Researcher: The target is a site-specific integrase from Atopobiaceae, possibly a single domain: MDLAHALGEYLDYLAVERGSSPNTVAAYRRDLTRYLDWLAAEKIVEPADVMRPDVERHLEALAEAGLSPASLERAASAIKGFHRFMVLEGVCDELPTADMPLPAKP

The starting design is a 78-residue minibinder: MSSEELGAIVYELHRIAEEEPDKIREKTEEILRSANPSKQDLKDMLMAAEDQAFDTTEPEKKANLEVVVQVLREFIAQ

Predicted structure:
Amino acid sequence: MDLAHALGEYLDYLAVERGSSPNTVAAYRRDLTRYLDWLAAEKIVEPADVMRPDVERHLEALAEAGLSPASLERAASAIKGFHRFMVLEGVCDELPTADMPLPAKP
Amino acid sequence: MSSEELGAIVYELHRIAEEEPDKIREKTEEILRSANPSKQDLKDMLMAAEDQAFDTTEPEKKANLEVVVQVLREFIAQ
Repeated sequence: MDLAHALGEYLDYLAVERGSSPNTVAAYRRDLTRYLDWLAAEKIVEPADVMRPDVERHLEALAEAGLSPASLERAASAIKGFHRFMVLEGVCDELPTADMPLPAKP
Repeated sequence: MSSEELGAIVYELHRIAEEEPDKIREKTEEILRSANPSKQDLKDMLMAAEDQAFDTTEPEKKANLEVVVQVLREFIAQ
């Protein structure tokens, strides 16, 4: 299963099984679509190919683009939840997000 | 609440767990009582807190985040 397919499954999981609010699902869809577009531009389309530096570089780019700490936290939460979902569903074995700090910290 | 407001609360809860481990329960309860989130908002916050705790491998830091998780579960149960 590639990243784009896994995203669709994750958003369905949030809406149906977790019962997340429409606002949360919409915000996560926006954040994760932006994340996957960034990964695709880096030629990363498989879950197993995503490494810690890839995620960190994405969040750094968002910080440089001017996202507030709260918006970075929301984007990071969406990305962490997505990777957790993929691990728990057996899509991949590794969490590139484990112990990852937010990029606003020098 | 808006996604921005929810994100700001989650950011502050994670900051408290990181920077003020002796006051996690007290300050988490204070924030939640002040914000008066709906049960739906609480469940969304809980999801974010559970995901952060899952991602955290250092045992003491993980235990601190699990206090936030527990307080959120208590508020949902009321």

Where do they meet?

Modeller: Binder helix 1 lies against target Pro69 and Glu73. Binder helix 3 runs from target Ser21 past Arg18, Lys80 and Arg84 to the loop carrying Asp99. All structures and effects here are computed predictions, not measurements.

Researcher: What does isoleucine in place of binder Met47 do?

Modeller: Predicted binding is about the same. Methionine reaches target Leu14, Arg18 and Tyr28, while the shorter isoleucine keeps only Arg18, apparently at little cost. Met47 stays.

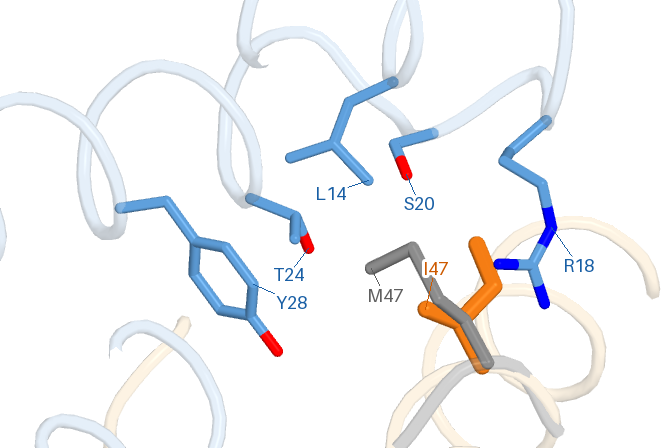
Isoleucine in place of Met47 (old side chain gray, new orange), with target Leu14, Arg18 and Tyr28 in blue. The close-ups each come from a single predicted structure, whose polar contacts are dashed; the discussion ignores those that don't recur across predictions.

Researcher: And tryptophan in place of Ser3, in binder helix 1?

Modeller: That is predicted to impair binding. Serine only grazes target Asn23, Ala27, Arg30 and Arg74. The mutant has no reliable placement, so crowding is just a guess. Ser3 remains.

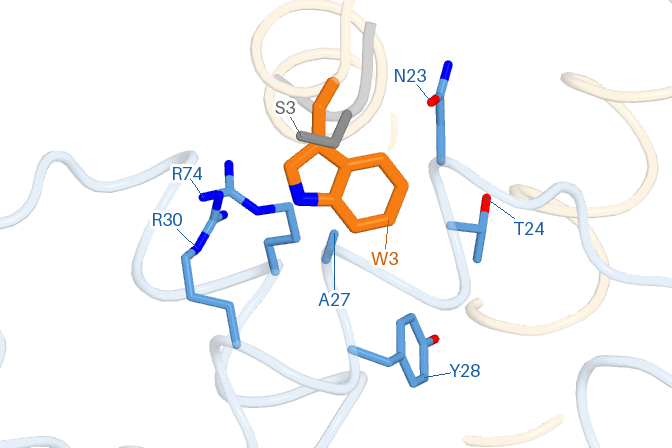
Tryptophan in place of Ser3, with target Asn23, Ala27 and Arg74.

Researcher: Tryptophan in place of Ala8, along the same helix?

Modeller: Expected binding hardly changes. Alanine brushes target Ala70, whereas tryptophan rests against both Pro69 and Ala70. The added contact brings no evident benefit and is not kept.

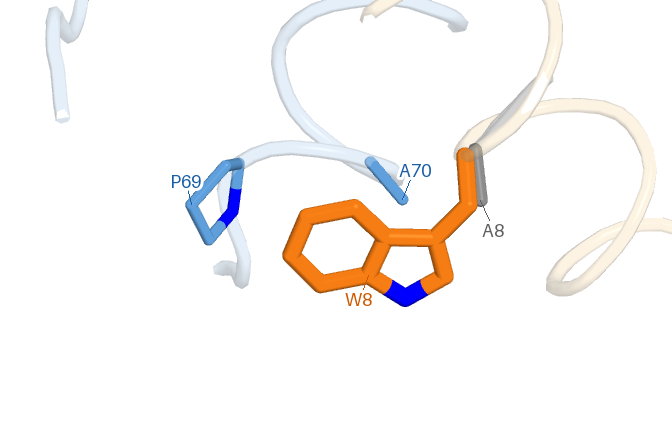
Tryptophan in place of Ala8, beside target Pro69 and Ala70.

Researcher: What about tyrosine in place of binder Ser3, histidine in place of Tyr11 and serine in place of Gln40?

Modeller: This mutant is expected to be a weaker binder and is dropped. Tyr11 covers target Pro69 and Glu73, and Gln40 hydrogen-bonds to the target's Gly19 backbone. Smaller replacements might lose these contacts, but the pose is uncertain and no single mutation can be blamed.

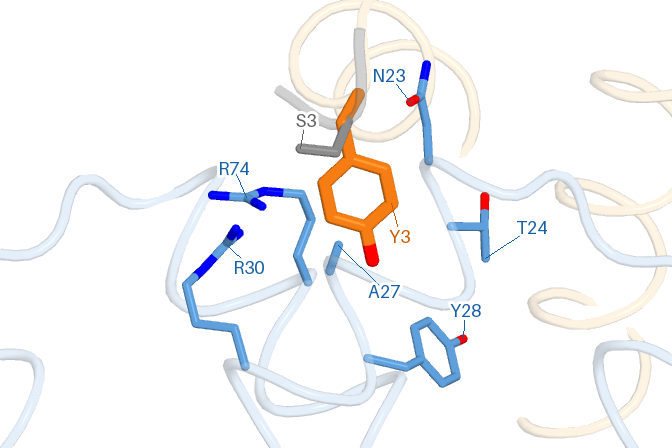
Tyrosine in place of Ser3, with target Asn23, Ala27 and Arg74.

Researcher: Glycine in place of binder Ala8?

Modeller: The model finds it about equally likely to bind. Glycine also skims target Ala70, while binder Glu4 gains a salt bridge to target Arg74 and binder Tyr11 meets target Leu102. Size seems unimportant at position 8, and alanine stays.

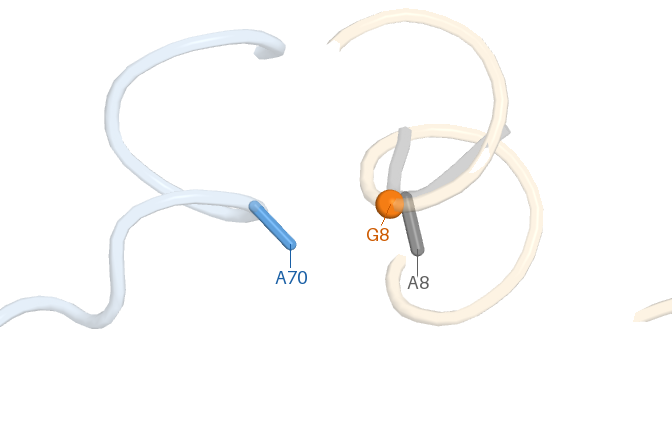
Glycine in place of Ala8, near target Ala70.

Researcher: Tryptophan in place of Phe54, in binder helix 3?

Modeller: Predicted binding is essentially unchanged. Both rings lie against target Arg84 and Leu95, and tryptophan adds Leu88. This largely greasy patch seems to accept a larger ring without rewarding it, so the parent sequence stands.

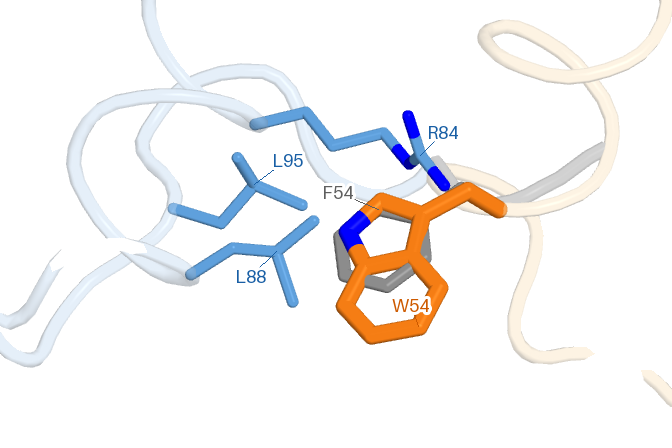
Tryptophan in place of Phe54, with target Arg84, Leu88 and Leu95.

Researcher: Tyrosine in place of binder Asp51?

Modeller: It is predicted to bind more tightly and becomes the parent sequence. Aspartate touches target Gly81 and forms a salt bridge with Arg84. Tyrosine lies against both, reaches target Tyr28 and hydrogen-bonds to target Tyr10. Filling the space over the glycine may outweigh losing the salt bridge and binder Asp44's bond to the target's Ser21 backbone.

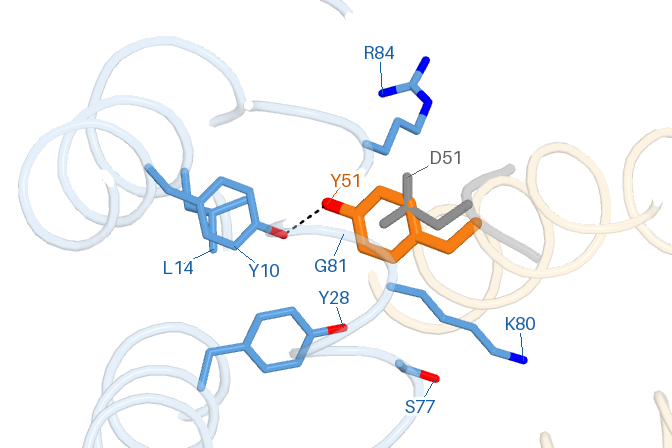
Tyrosine in place of Asp51, among target Tyr10, Tyr28, Gly81 and Arg84.

Researcher: Histidine in place of binder Gln40, lysine in place of Phe54 and phenylalanine in place of Thr56?

Modeller: The mutant is far less likely to bind, by the model, and is discarded. Gln40 contacts target Ser21, Thr56 grazes target Asp99, and Phe54 covers target Arg84, Leu88 and Leu95. Lysine could be repelled by that arginine, but no dependable pose emerges and the effects cannot be separated.

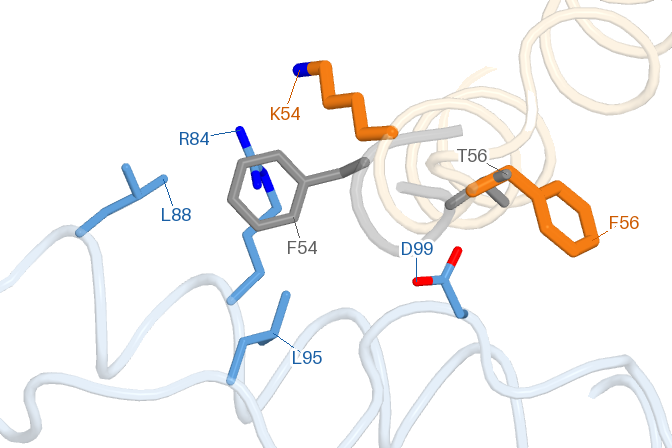
Lysine in place of Phe54 and phenylalanine in place of Thr56, with target Arg84, Leu95 and Asp99.

Researcher: Phenylalanine in place of binder Tyr11, glutamate in place of Asp44 and isoleucine in place of Met47?

Modeller: Together they are predicted to impair binding severely, and none is kept. The placement is unreliable. Asp44 hydrogen-bonds to target Ser21 and Thr24, which a longer glutamate might overshoot. Isoleucine alone was neutral earlier, but the combination leaves the cause open.

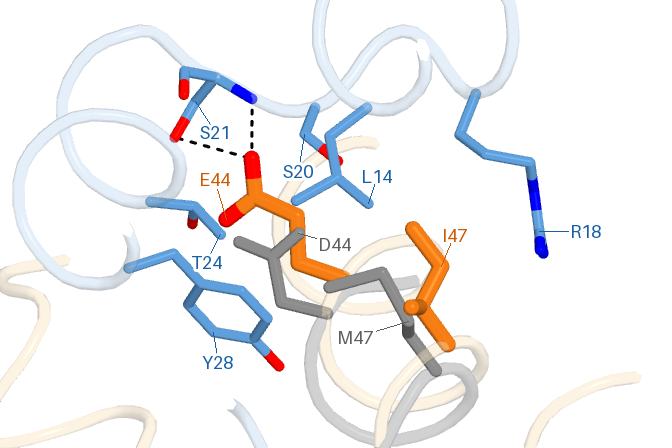
Isoleucine in place of Met47 and glutamate in place of Asp44, with target Arg18, Ser21 and Thr24.

Researcher: Leucine in place of binder Ala48, tryptophan in place of Tyr51 and serine in place of Asp55?

Modeller: A much weaker binder is expected, with no settled pose, so the parent sequence remains. Leucine adds bulk near target Ser77, tryptophan lacks the hydroxyl that can bond to target Tyr10, and serine shortens a contact with target Lys80 and Thr97. Any could contribute.

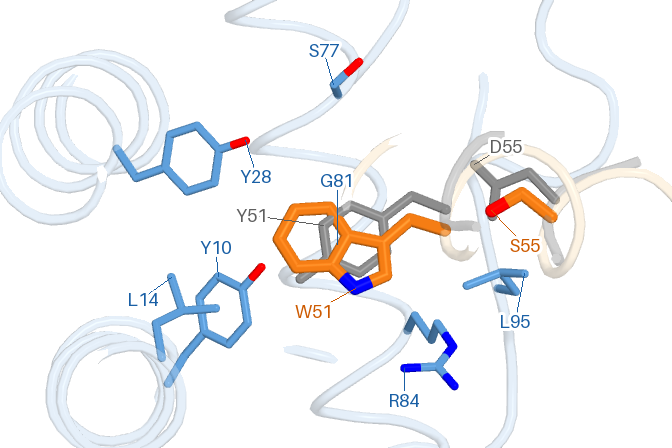
Tryptophan in place of Tyr51 and serine in place of Asp55, with target Tyr10, Gly81 and Arg84.

Researcher: Lysine in place of Gly7, in binder helix 1?

Modeller: It is predicted to bind far more weakly and is set aside. Glycine scarcely meets target Ala70 and Glu73. Positive charge near target Arg74 may be unfavorable, though no trustworthy pose supports that inference.

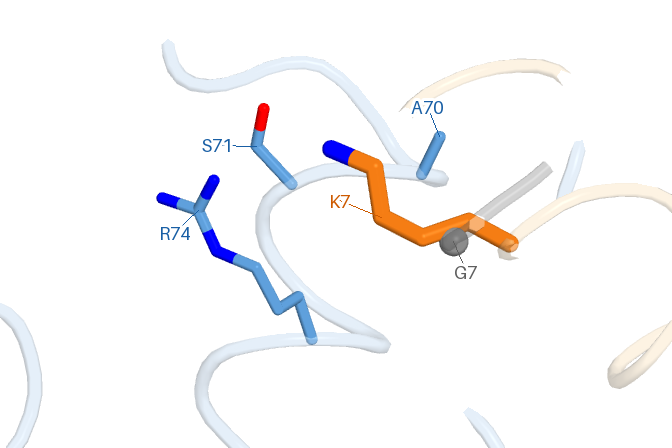
Lysine in place of Gly7, with target Ala70, Ser71 and Arg74.

Researcher: Tyrosine in place of Asp55, at the end of binder helix 3?

Modeller: By the model, binding becomes much less likely, so aspartate stays. It sits against target Lys80 and hydrogen-bonds to Thr97, while its backbone pairs with that of target Asp99. The mutant's placement is uncertain, but a bulky ring may disrupt this arrangement.

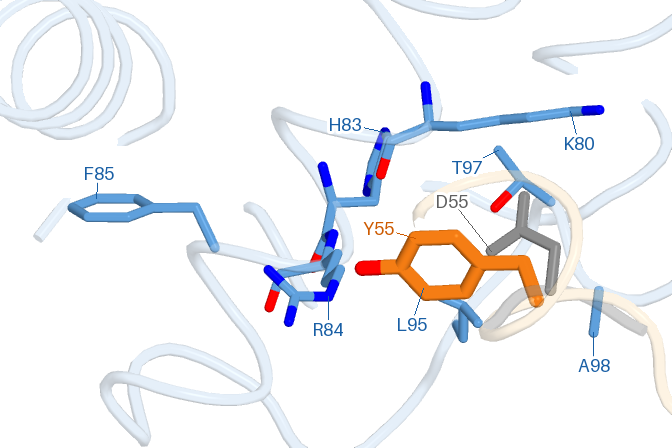
Tyrosine in place of Asp55, overlaid on the parent sequence's pose, with target Lys80, Leu95 and Thr97.

Researcher: And lysine in place of the same Asp55?

Modeller: This too is expected to be a far weaker binder, without a credible pose, and is dropped. It would bring positive charge beside target Lys80. Both replacements suggest that the spot suits a short, acidic hydrogen-bond acceptor.

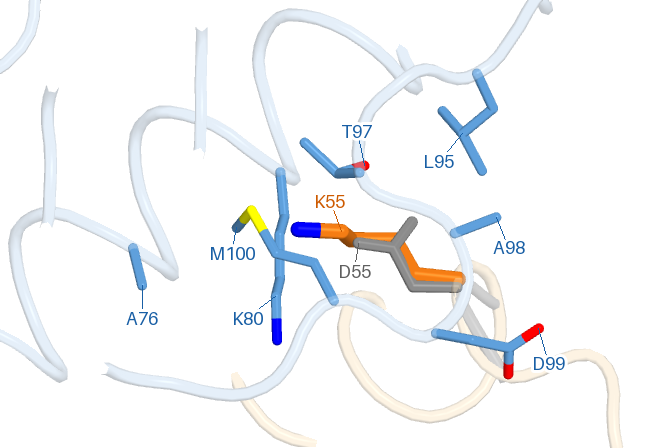
Lysine in place of Asp55, overlaid on the parent sequence's pose, with target Lys80, Thr97 and Asp99.

Researcher: Tyrosine in place of binder Phe54?

Modeller: That is predicted to improve binding and joins the parent sequence. The ring keeps target Arg84 and Leu95 but loses Leu88, and no new hydrogen bond appears. The contacts do not explain the gain.

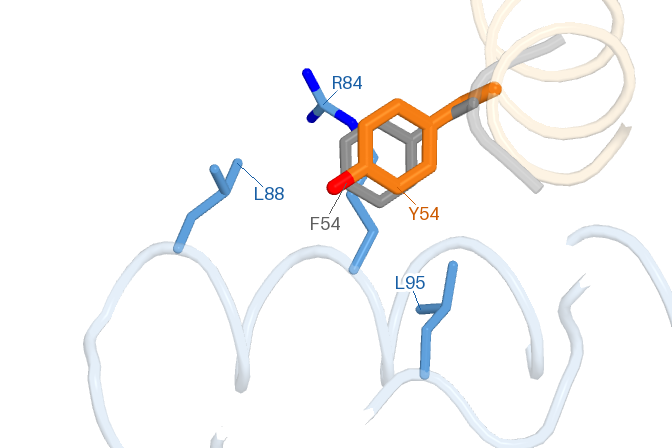
Tyrosine in place of Phe54, beside target Arg84, Leu88 and Leu95.

Researcher: Aspartate in place of binder Tyr51, restoring the original residue?

Modeller: The mutant is predicted to bind much more weakly, so tyrosine stays. The salt bridge to target Arg84 returns, but the hydrogen bond to target Tyr10 goes, and binder Asp55 loses touch with target Ala98. In this background, the ring seems worth more than the charge.

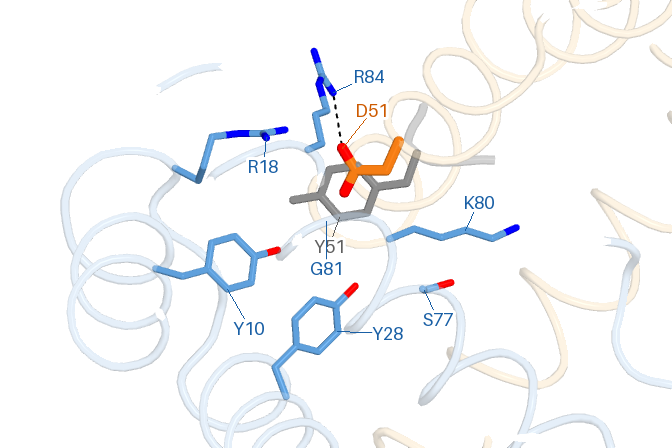
Aspartate in place of Tyr51, with target Tyr10, Gly81 and Arg84.

Researcher: Phenylalanine in place of binder Gly7?

Modeller: It is expected to be a much stronger binder and is carried forward. Where glycine made almost no contact, the ring nestles against target Tyr28, Glu73 and Arg74. It probably fills a gap without bringing lysine's charge.

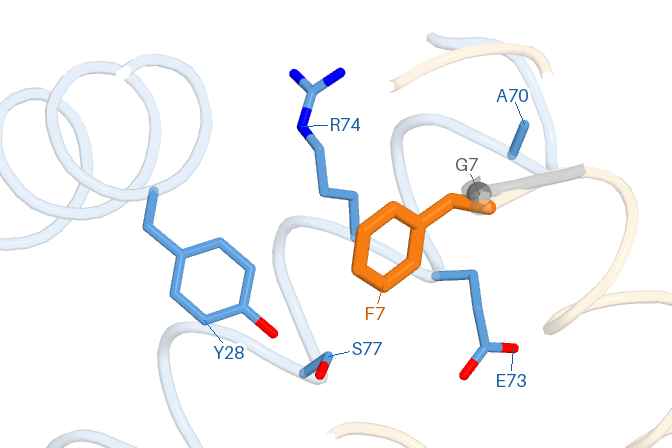
Phenylalanine in place of Gly7, among target Tyr28, Glu73 and Arg74.

Researcher: Aspartate in place of binder Tyr51, histidine in place of Gln52 and alanine in place of Leu65?

Modeller: This mutant is more likely to bind, by the model, and all three mutations are kept. Asp51 gives up the bond to target Tyr10 but forms salt bridges with both Arg18 and Arg84. His52 preserves glutamine's hydrogen bond to target Lys80, and position 65, in helix 4, makes no lasting target contact either way. Binder Tyr11 leaves target Pro69 and, with binder His14, meets target Leu102. Phe7 or the accompanying mutations may explain why aspartate now fares differently, but none can be credited alone.

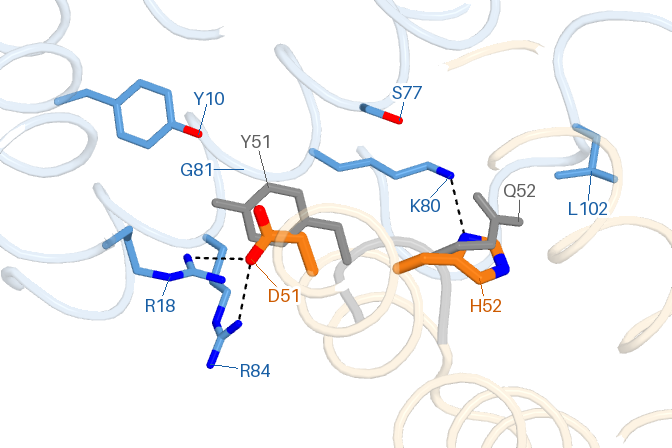
Aspartate in place of Tyr51 and histidine in place of Gln52, with target Arg18, Lys80 and Arg84.

Researcher: Which design is best overall?

Modeller: That last mutant, predicted to bind far more tightly than the starting design, with a confidently modelled interface: MSSEELFAIVYELHRIAEEEPDKIREKTEEILRSANPSKQDLKDMLMAAEDHAYDTTEPEKKANAEVVVQVLREFIAQ

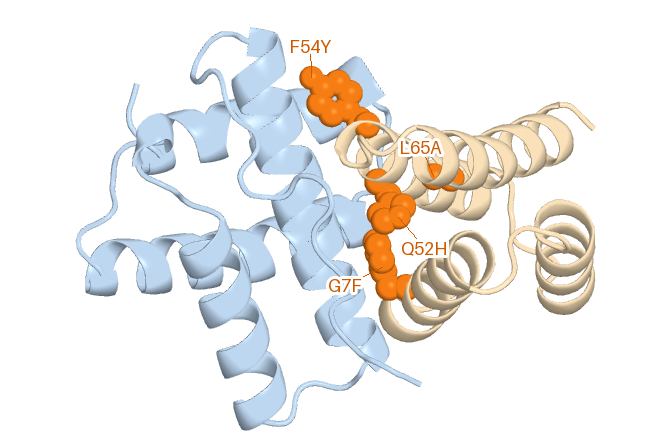
The final complex, with the target pale blue, the binder pale orange and side chains that differ from the start as orange spheres.

Researcher: So what does this target want from a binder?

Modeller: The predictions favor phenylalanine at binder position 7, against target Tyr28, Glu73 and Arg74, and an aromatic at 54, preferably tyrosine, over target Arg84 and Leu95. They favor Asp55 beside target Lys80 and Thr97. Position 51 depends on context, taking either tyrosine bonded to target Tyr10 or aspartate between target Arg18 and Arg84.

Binder Tyr11 and His14 at target Glu73, Gln40 and Asp44 at target Ser21, and Glu50 at target Arg18 persist in the interface, though none is tested alone. Binder position 8 is tolerant, and 47 accepts methionine or isoleucine. The predictions disfavor tryptophan at 3, lysine at 7, and tyrosine or lysine at 55.